User: The target is an SDR family oxidoreductase from an unclassified Helicobacter: MLTKWGGGIENFIHCGGEAIFGPIRYFDYNQSIKSFNINFFSCCEIIATLLKKPNKPHLKNIILISSISALRGYKGSSIYGASKACLDSLTRSLCDELSPQIKINSIILGNIPTKATAQLEMQKPPPSGEGKCEDVSALVDFLLSSGYLSGQNIVLDGGRSSIGN

The starting design is a 69-residue minibinder: DIVIIIRVKDDDDEDDDDEDSGNYLIAKKYKDANGKERRDLIFFFSKANASPKLLKKLRKALEEVLASQ

The two are predicted to dock like this:
């Protein structure tokens, strides 16, 4: 099966993870480091591997899925938000290091409703209305084909973070 | 056209049952809207729990995808 692949990886998309939630006074190091391992260090490990000789000449795009919790303070999401903010920082730090061959961007996502979104109806909606999975995939496709976007932390949240709380 | 899904388990004892919990490397080879072939790697995870051994397993699994075996 792996032998049928027949080439290098051109585009890496690091998709989101589960939040660790709770007040900071209940901080547990072991739970927190596991969250960082999956949200952040996994990204570092994969990128480092893709930059080694079998794949390095093929890699062209890296897209890191971040969260509005990295951009805005939300009660109970401090550790999760920090882990996602690491992705935004990594994006900026690697932009020059990986140029000109490789573009790297992050997408800072707001809420994307699911069928279990009844509780979200009680929240103030974003100015552009609810986001959809198609909105995320459209931005990913645009970034993969763009020649001049790199090092950007791009907010896709329907305007939620741009308005007053 | 070609999708390779690799589940990377976070426990190092090989209990290779078919439960779906874990971290996934998804390698996808397809043509985009312009007919250009693309080769994507997507890391997707369904569990928050990840030991340091997961990172080593991710590296090894990816190296196997990249090898021409």
């Amino acid at each position: 099966m792996l032998t049928k692949w027949g080439g290098g990886i051109e585009n890496f998309i690091h998709c989101g993870g589960e939040a660790i939630f709770g007040p900071i006074r209940y901080f547990d190091y072991n739970q927190s480091i596991k969250s960082f391992n999956i949200n952040f260090f996994s990204c570092c490990e994969i990128i480092a591997t893709l930059l080694k000789k079998p794949n390095k000449p093929h890699l062209k795009n890296i897209i890191l899925i971040s969260s509005i919790s990295a951009l805005r303070g939300y009660k109970g999401s401090s550790i999760y938000g920090a882990s996602k903010a690491c992705l935004d920082s990594l994006t900026r730090s690697l932009c020059d290091e990986l140029s000109p061959q490789i573009k790297i961007n992050s997408i800072i996502l707001g809420n994307i409703p699911t069928k279990a979104t009844a509780q979200l109806e009680m929240q103030k909606p974003p100015p552009s209305g609810e986001g959809k999975c198609e909105d995320v995939s459209a931005l990913v496709d645009f970034l993969l084909s763009s020649g001049y976007l790199s090092g950007q932390n791009i907010v896709l949240d329907g305007g939620r973070s741009s308005i007053g709380n | 056209d070609i999708v390779i899904i690799i589940r990377v388990k976070d426990d190092d004892d090989e209990d290779d049952d078919d439960e779906d919990s874990g971290n996934y490397l998804i390698a996808k080879k397809y043509k985009d809207a312009n007919g250009k072939e693309r080769r994507d790697l997507i890391f997707f995870f369904s569990k928050a729990n990840a030991s340091p051994k997961l990172l080593k397993k991710l590296r090894k699994a990816l190296e196997e995808v990249l090898a021409s075996q």

How does it sit on the target?

Reply: Every structure and outcome here is a computational prediction, not a measurement. The binder's third strand pairs with target strand residues N11 to C15 through backbone hydrogen bonds, with binder L41 and F43 flanking target F12. The binder's helix lays L55, L58 and L62 along the target helix running through F41, S42, I46 and L50, while binder R59 forms a salt bridge with target E45. Binder I4, A27 and K29 gather around target W5.

User: Does L25E reduce how well the binder holds onto the target?

Reply: Yes, the predicted hold is greatly reduced. Binder L25, on the second strand, only grazes target I46, yet with glutamate no reliable complex emerges. A charge probably suits this hydrophobic spot poorly, and may also disturb the binder's own core.

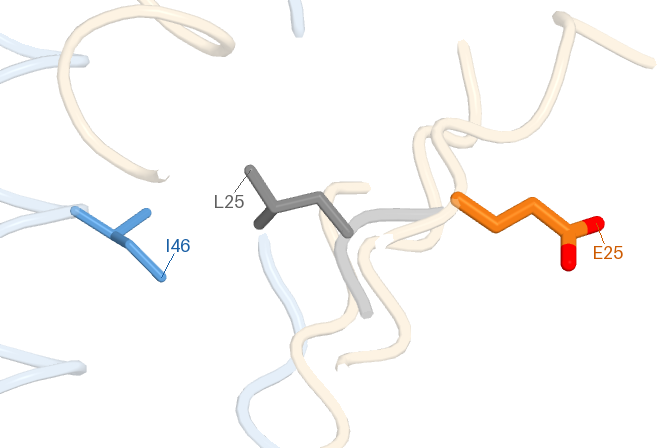
L25E laid onto the parent's pose near target I46, with the old side chain gray, the new one orange and target residues blue. The close-ups each come from a single predicted structure, whose polar contacts are dashed; the text counts only contacts that most of the models share.

User: What's F43L likely to do to binding?

Reply: Likely very little. Leucine keeps the backbone bonds to target I13 and C15 and still meets F12, H14 and S42, though it no longer reaches I38 or I46. Binder F45 gains contact with target S42 and loses G17. A smaller hydrophobic residue seems sufficient, but brings no clear advantage, so F43 stays.

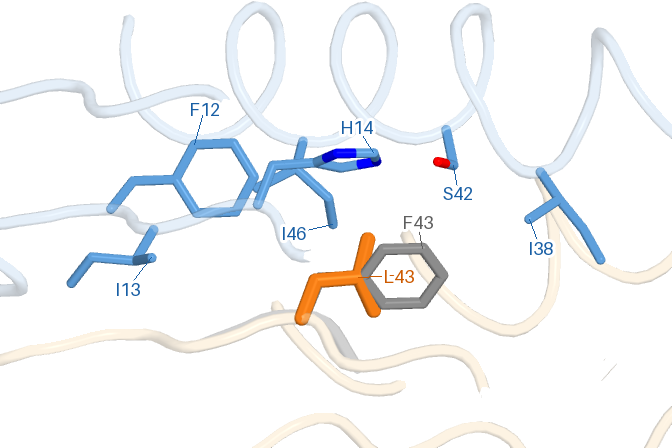
F43L among target F12, I13, H14, I38, S42 and I46.

User: Predict the outcome of L62Y on complex formation.

Reply: It is predicted to be strongly disfavoured. Binder L62 nestles from the helix against target I46, T49 and L50, whereas the tyrosine candidate has no dependable placement. The rigid ring and its hydroxyl are probably too much for a hydrophobic space that fits leucine.

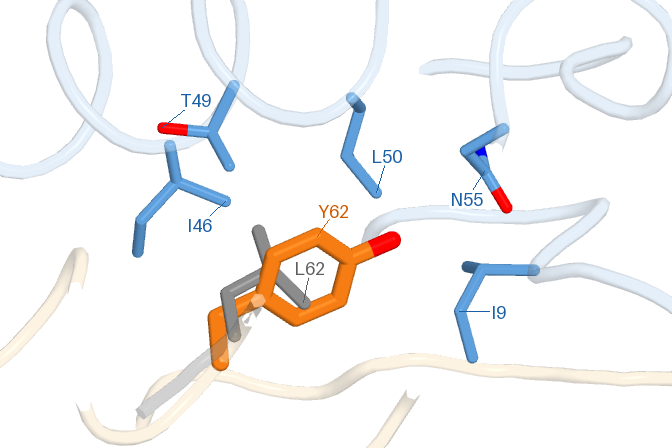
L62Y with target I9, I46, T49, L50 and N55.

User: How does I4A affect recognition of the target?

Reply: Predicted recognition suffers. Binder I4, on the first strand, rests against target W5; alanine only brushes target L2. Binder K29 also loses its contact with W5, which suggests that the larger hydrophobic side chain helps seat the tryptophan.

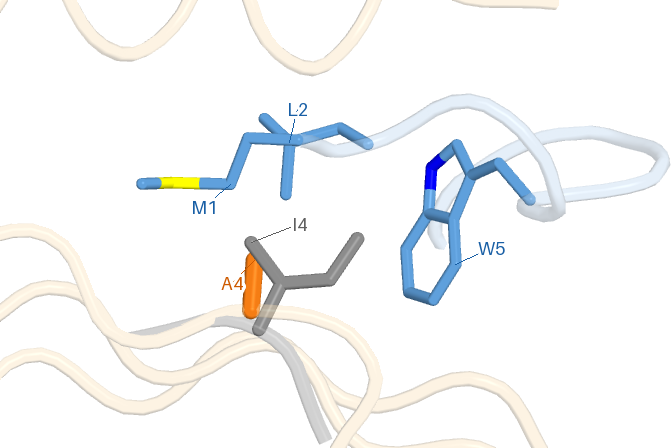
I4A near target M1, L2 and W5.

User: Claim: the L55W candidate and the parent sequence bind about equally. True or false?

Reply: False; the candidate is predicted to bind far worse. Binder L55 lies against target F41 and S42, where the helices meet. With tryptophan, the binder finds no convincing position, plausibly because the bulky ring prevents the helices from closing together.

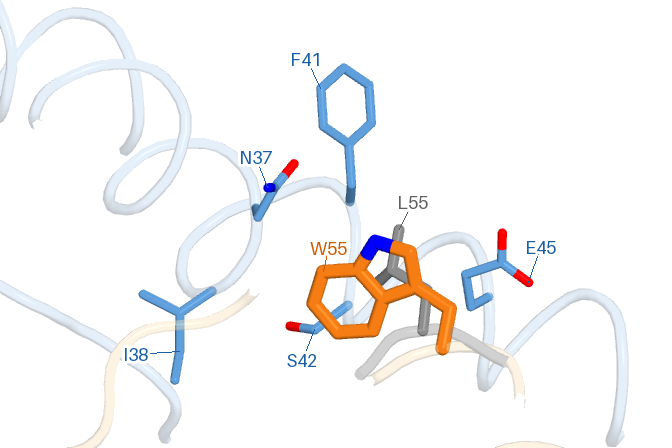
L55W beside target N37, I38, F41, S42 and E45.

User: Would E63Q hurt the binder's grip?

Reply: No, predicted binding holds about steady. Glutamate and glutamine at this helix position both just skim target T49, so the charge appears dispensable. The hydrogen bond from binder N49 to target K34 disappears at no evident cost. The parent sequence is kept.

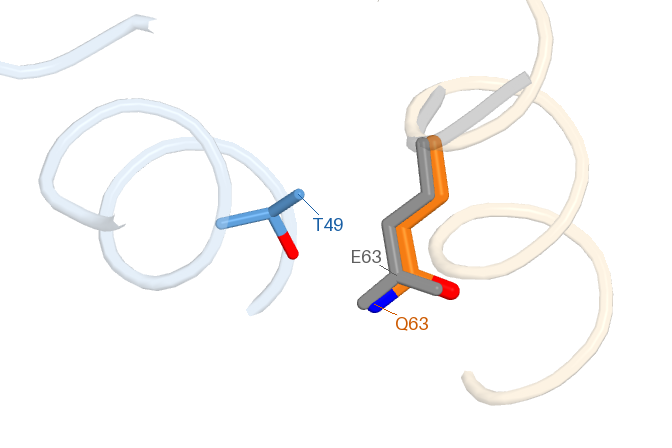
E63Q next to target T49.

User: Does D40F loosen the binder's hold?

Reply: Yes, the modelled hold is much weaker. Binder D40, within the pairing strand, hydrogen bonds to target N11 and touches I13. The phenylalanine candidate yields no trustworthy complex. Its side chain cannot make that hydrogen bond, and its bulk may obstruct the strand pairing.

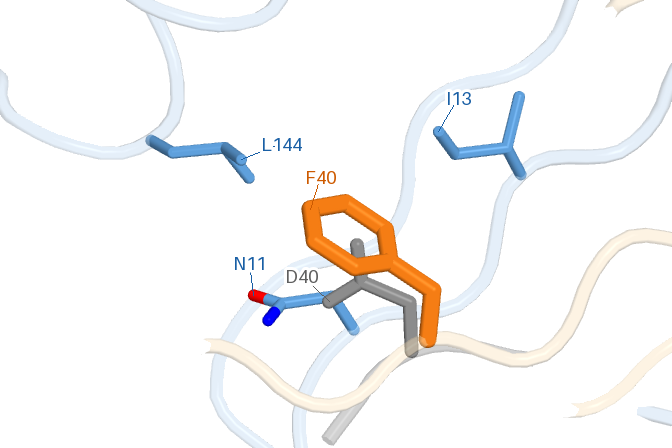
D40F with target N11, I13 and L144.

User: What's Q69Y likely to do to binding?

Reply: Likely diminish it. Binder Q69, the last residue, has only a glancing contact with target L2. Tyrosine reaches target G6, G7 and P54 and hydrogen bonds to the P54 backbone, but the salt bridge between binder R39 and target E10 is lost. Extra contacts at the tip may not repay a disturbance nearby.

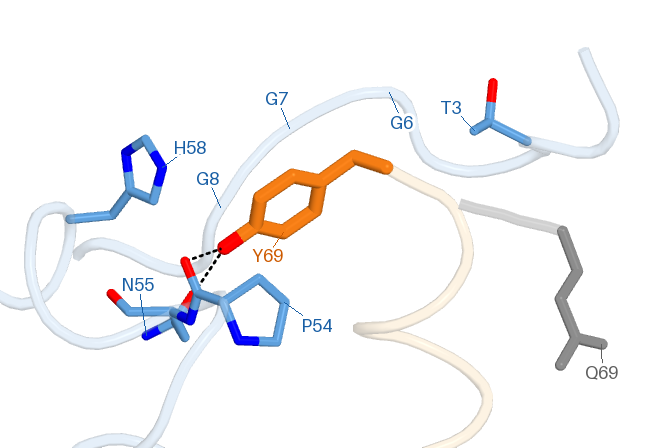
Q69Y, with the old binder laid onto the new pose, near target G6, G7, P54 and N55.

User: What do you predict for complex formation with K28N?

Reply: It is predicted to be disfavoured. Both side chains on this second-strand position make only marginal contact with target W5. Elsewhere, binder R39 loses its salt bridge to target E10, and binder N49 its bond to target K34. The effect therefore looks indirect, perhaps through the shape of the binder's sheet.

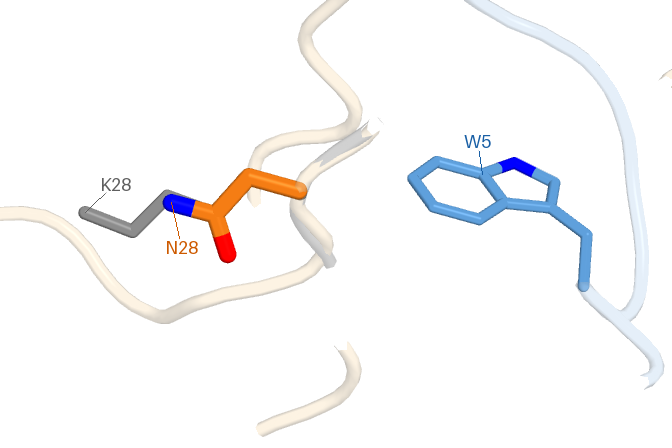
K28N beside target W5.

User: Help me understand the effect of K47N on recognition.

Reply: Predicted recognition improves. Binder K47, in the loop after the pairing strand, has no persistent target contact. With asparagine there, a backbone hydrogen bond forms to target E18, and binder F45 gains contact with target N39, although the bond from binder N49 to target K34 goes. Asparagine may let the loop settle closer. K47N is carried into the parent sequence.

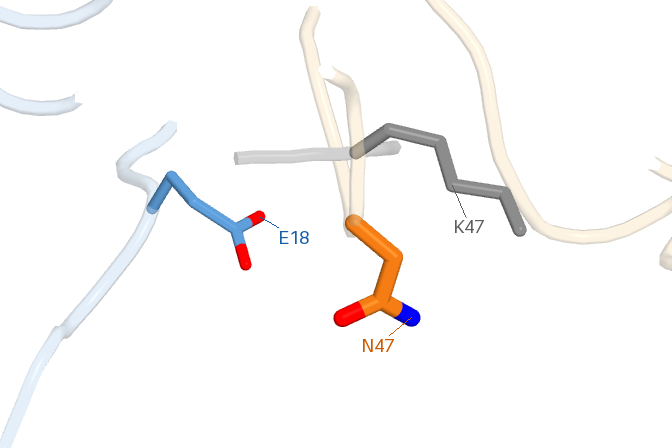
K47N near target E18.

User: True or false: the L41G candidate binds about as well as the parent sequence.

Reply: False; it is expected to bind far worse. Binder L41 fits against target I9, F12 and L50 while its backbone bonds to N11 and I13. Glycine leaves no credible bound arrangement. Removing the side chain probably both opens a hydrophobic cavity and makes the pairing strand too flexible.

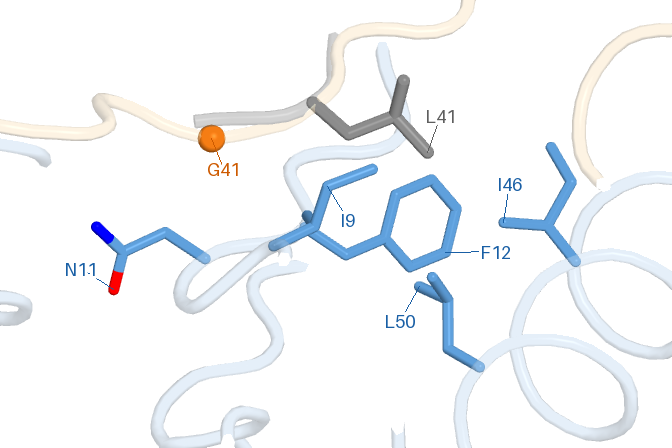
L41G among target I9, N11, F12, I46 and L50.

User: Would N49G weaken the grip on the target?

Reply: No, it is predicted to improve it greatly. In the parent sequence, binder N49 only brushes target K34; glycine lies lightly against K34, S35 and I38. The gains are next door: binder A48 meets target E18, and binder A50 forms a backbone bond with target K34. Some contacts fade, including binder N47's bond to target E18 and binder I4's contact with target W5. Glycine's small size and backbone freedom probably let the loop fit more snugly. The parent sequence now carries K47N/N49G.

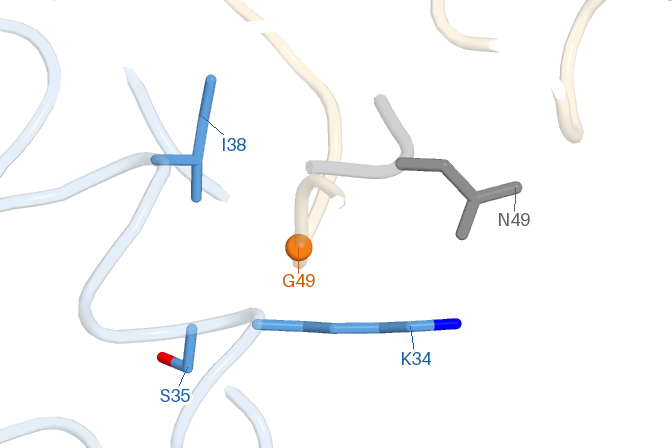
N49G, with the old binder laid onto the new pose, beside target K34, S35 and I38.

User: Does Q69N reduce the binder's hold?

Reply: No, the computed hold is about the same. In the current parent sequence, binder Q69 touches target G7 and hydrogen bonds to its backbone. Asparagine does both and adds a hydrogen bond to target W5, without a clear benefit. This end seems to accept either amide more readily than the earlier tyrosine. Q69 stays.

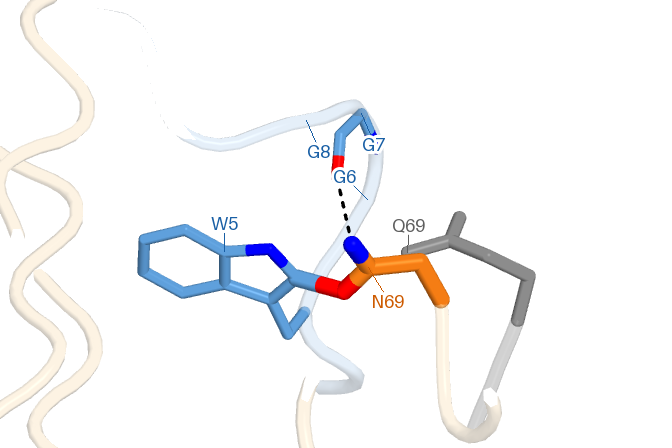
Q69N with target W5, G6, G7 and G8.

User: What's R38L likely to do to binding?

Reply: Likely diminish it sharply. Binder R38, early in the pairing strand, stretches to target L144. Leucine loses that contact and only grazes target E10. Arginine's length may be what matters, and its charge might suit the acidic target residues nearby, though the parent sequence shows no salt bridge from it.

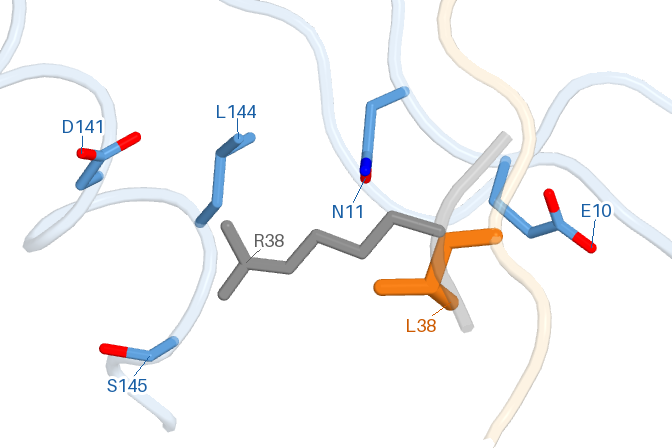
R38L near target E10, N11, D141, L144 and S145.

User: Predict how L54A affects complex formation.

Reply: It is predicted to be strongly disfavoured. Binder L54, in the helix, scarcely reaches target I38, and alanine has no lasting target contact. More tellingly, binder F45 shifts toward target E18, losing its contacts with H14 and C15 and its backbone bond to C15. Binder R59 also ends up near the like-charged target K52. L54 probably braces the binder so that strand and helix meet the target together.

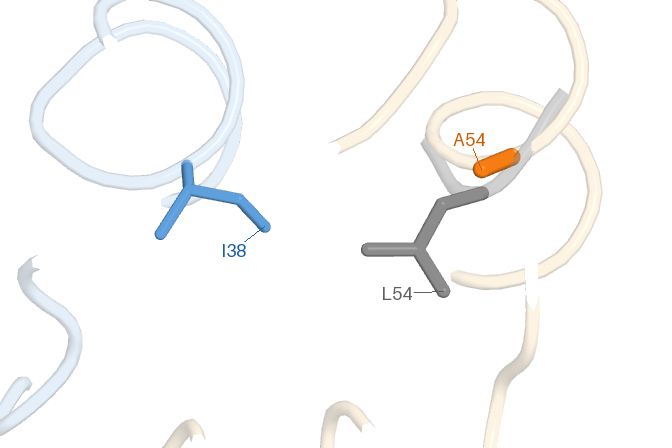
L54A beside target I38.

User: What effect does V3T have on recognition?

Reply: Recognition looks essentially the same in the prediction. Neither residue at this first-strand position keeps contact with the target, and threonine's similar branched shape should preserve the strand. The change is not carried forward.

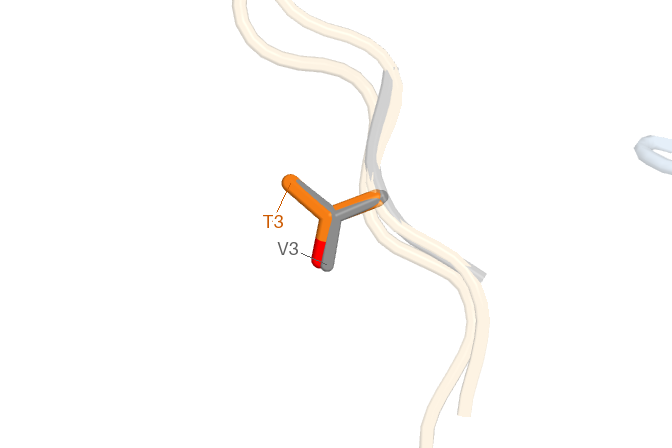
V3T, with no target residue close enough to be drawn.

User: Claim: the K28R candidate and the parent sequence bind about equally. True or false?

Reply: False; the candidate is predicted to bind worse. Arginine, like lysine, only skims target W5. Farther away, binder A48 loses target E18 while binder A50 gains target N37. Since arginine and asparagine both fall short, positive charge alone cannot account for the preference for lysine, and the contacts offer no clear explanation.

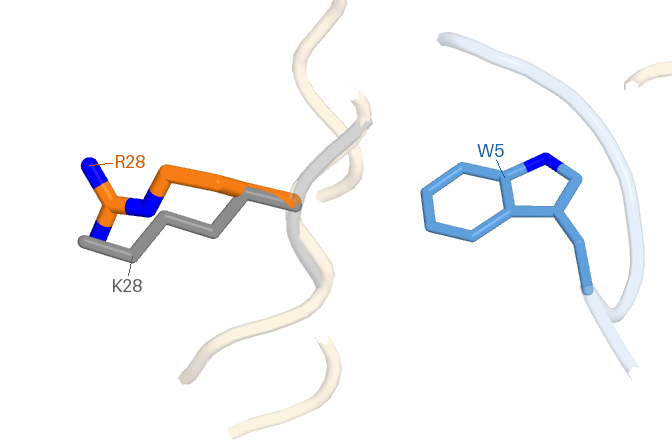
K28R next to target W5.

User: Which design comes out best overall?

Reply: The K47N/N49G design, which is predicted to bind far better than the start, with a confidently modelled interface. In its final model, binder F45 makes backbone bonds with target C15 and G17, and binder N47's bond to target E18 is present again, so that contact varies between predictions.

Its sequence is: DIVIIIRVKDDDDEDDDDEDSGNYLIAKKYKDANGKERRDLIFFFSNAGASPKLLKKLRKALEEVLASQ

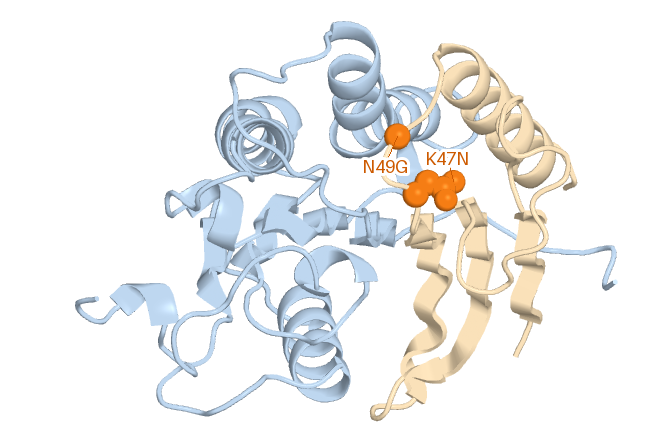
The whole final complex, with the target pale blue, the binder pale orange and the changed side chains at positions 47 and 49 as orange spheres.

User: So what does this target want from a binder?

Reply: The predictions favour a binder strand paired along target N11 to G17, backed by a helix covering target F41 to L50. On that strand, they favour a long arginine at 38, a small hydrogen-bonding aspartate at 40, leucine at 41, and phenylalanine or leucine at 43. On the helix, leucines suit 55 and 62, with R59 facing target E45, although that arginine is not varied here.

Behind the interface, they favour keeping hydrophobic L25 and L54, along with I4 and K28 near target W5, even where direct contact is slight. The gains come in the loop between strand and helix, where asparagine at 47 and glycine at 49 appear to bring the backbone close to target E18 and K34. Positions 3, 63 and 69 tolerate conservative changes.

The predictions disfavour large aromatics at binder positions 40, 55, 62 and 69, a negative charge at 25, and shortened side chains at 4, 38, 41 and 54.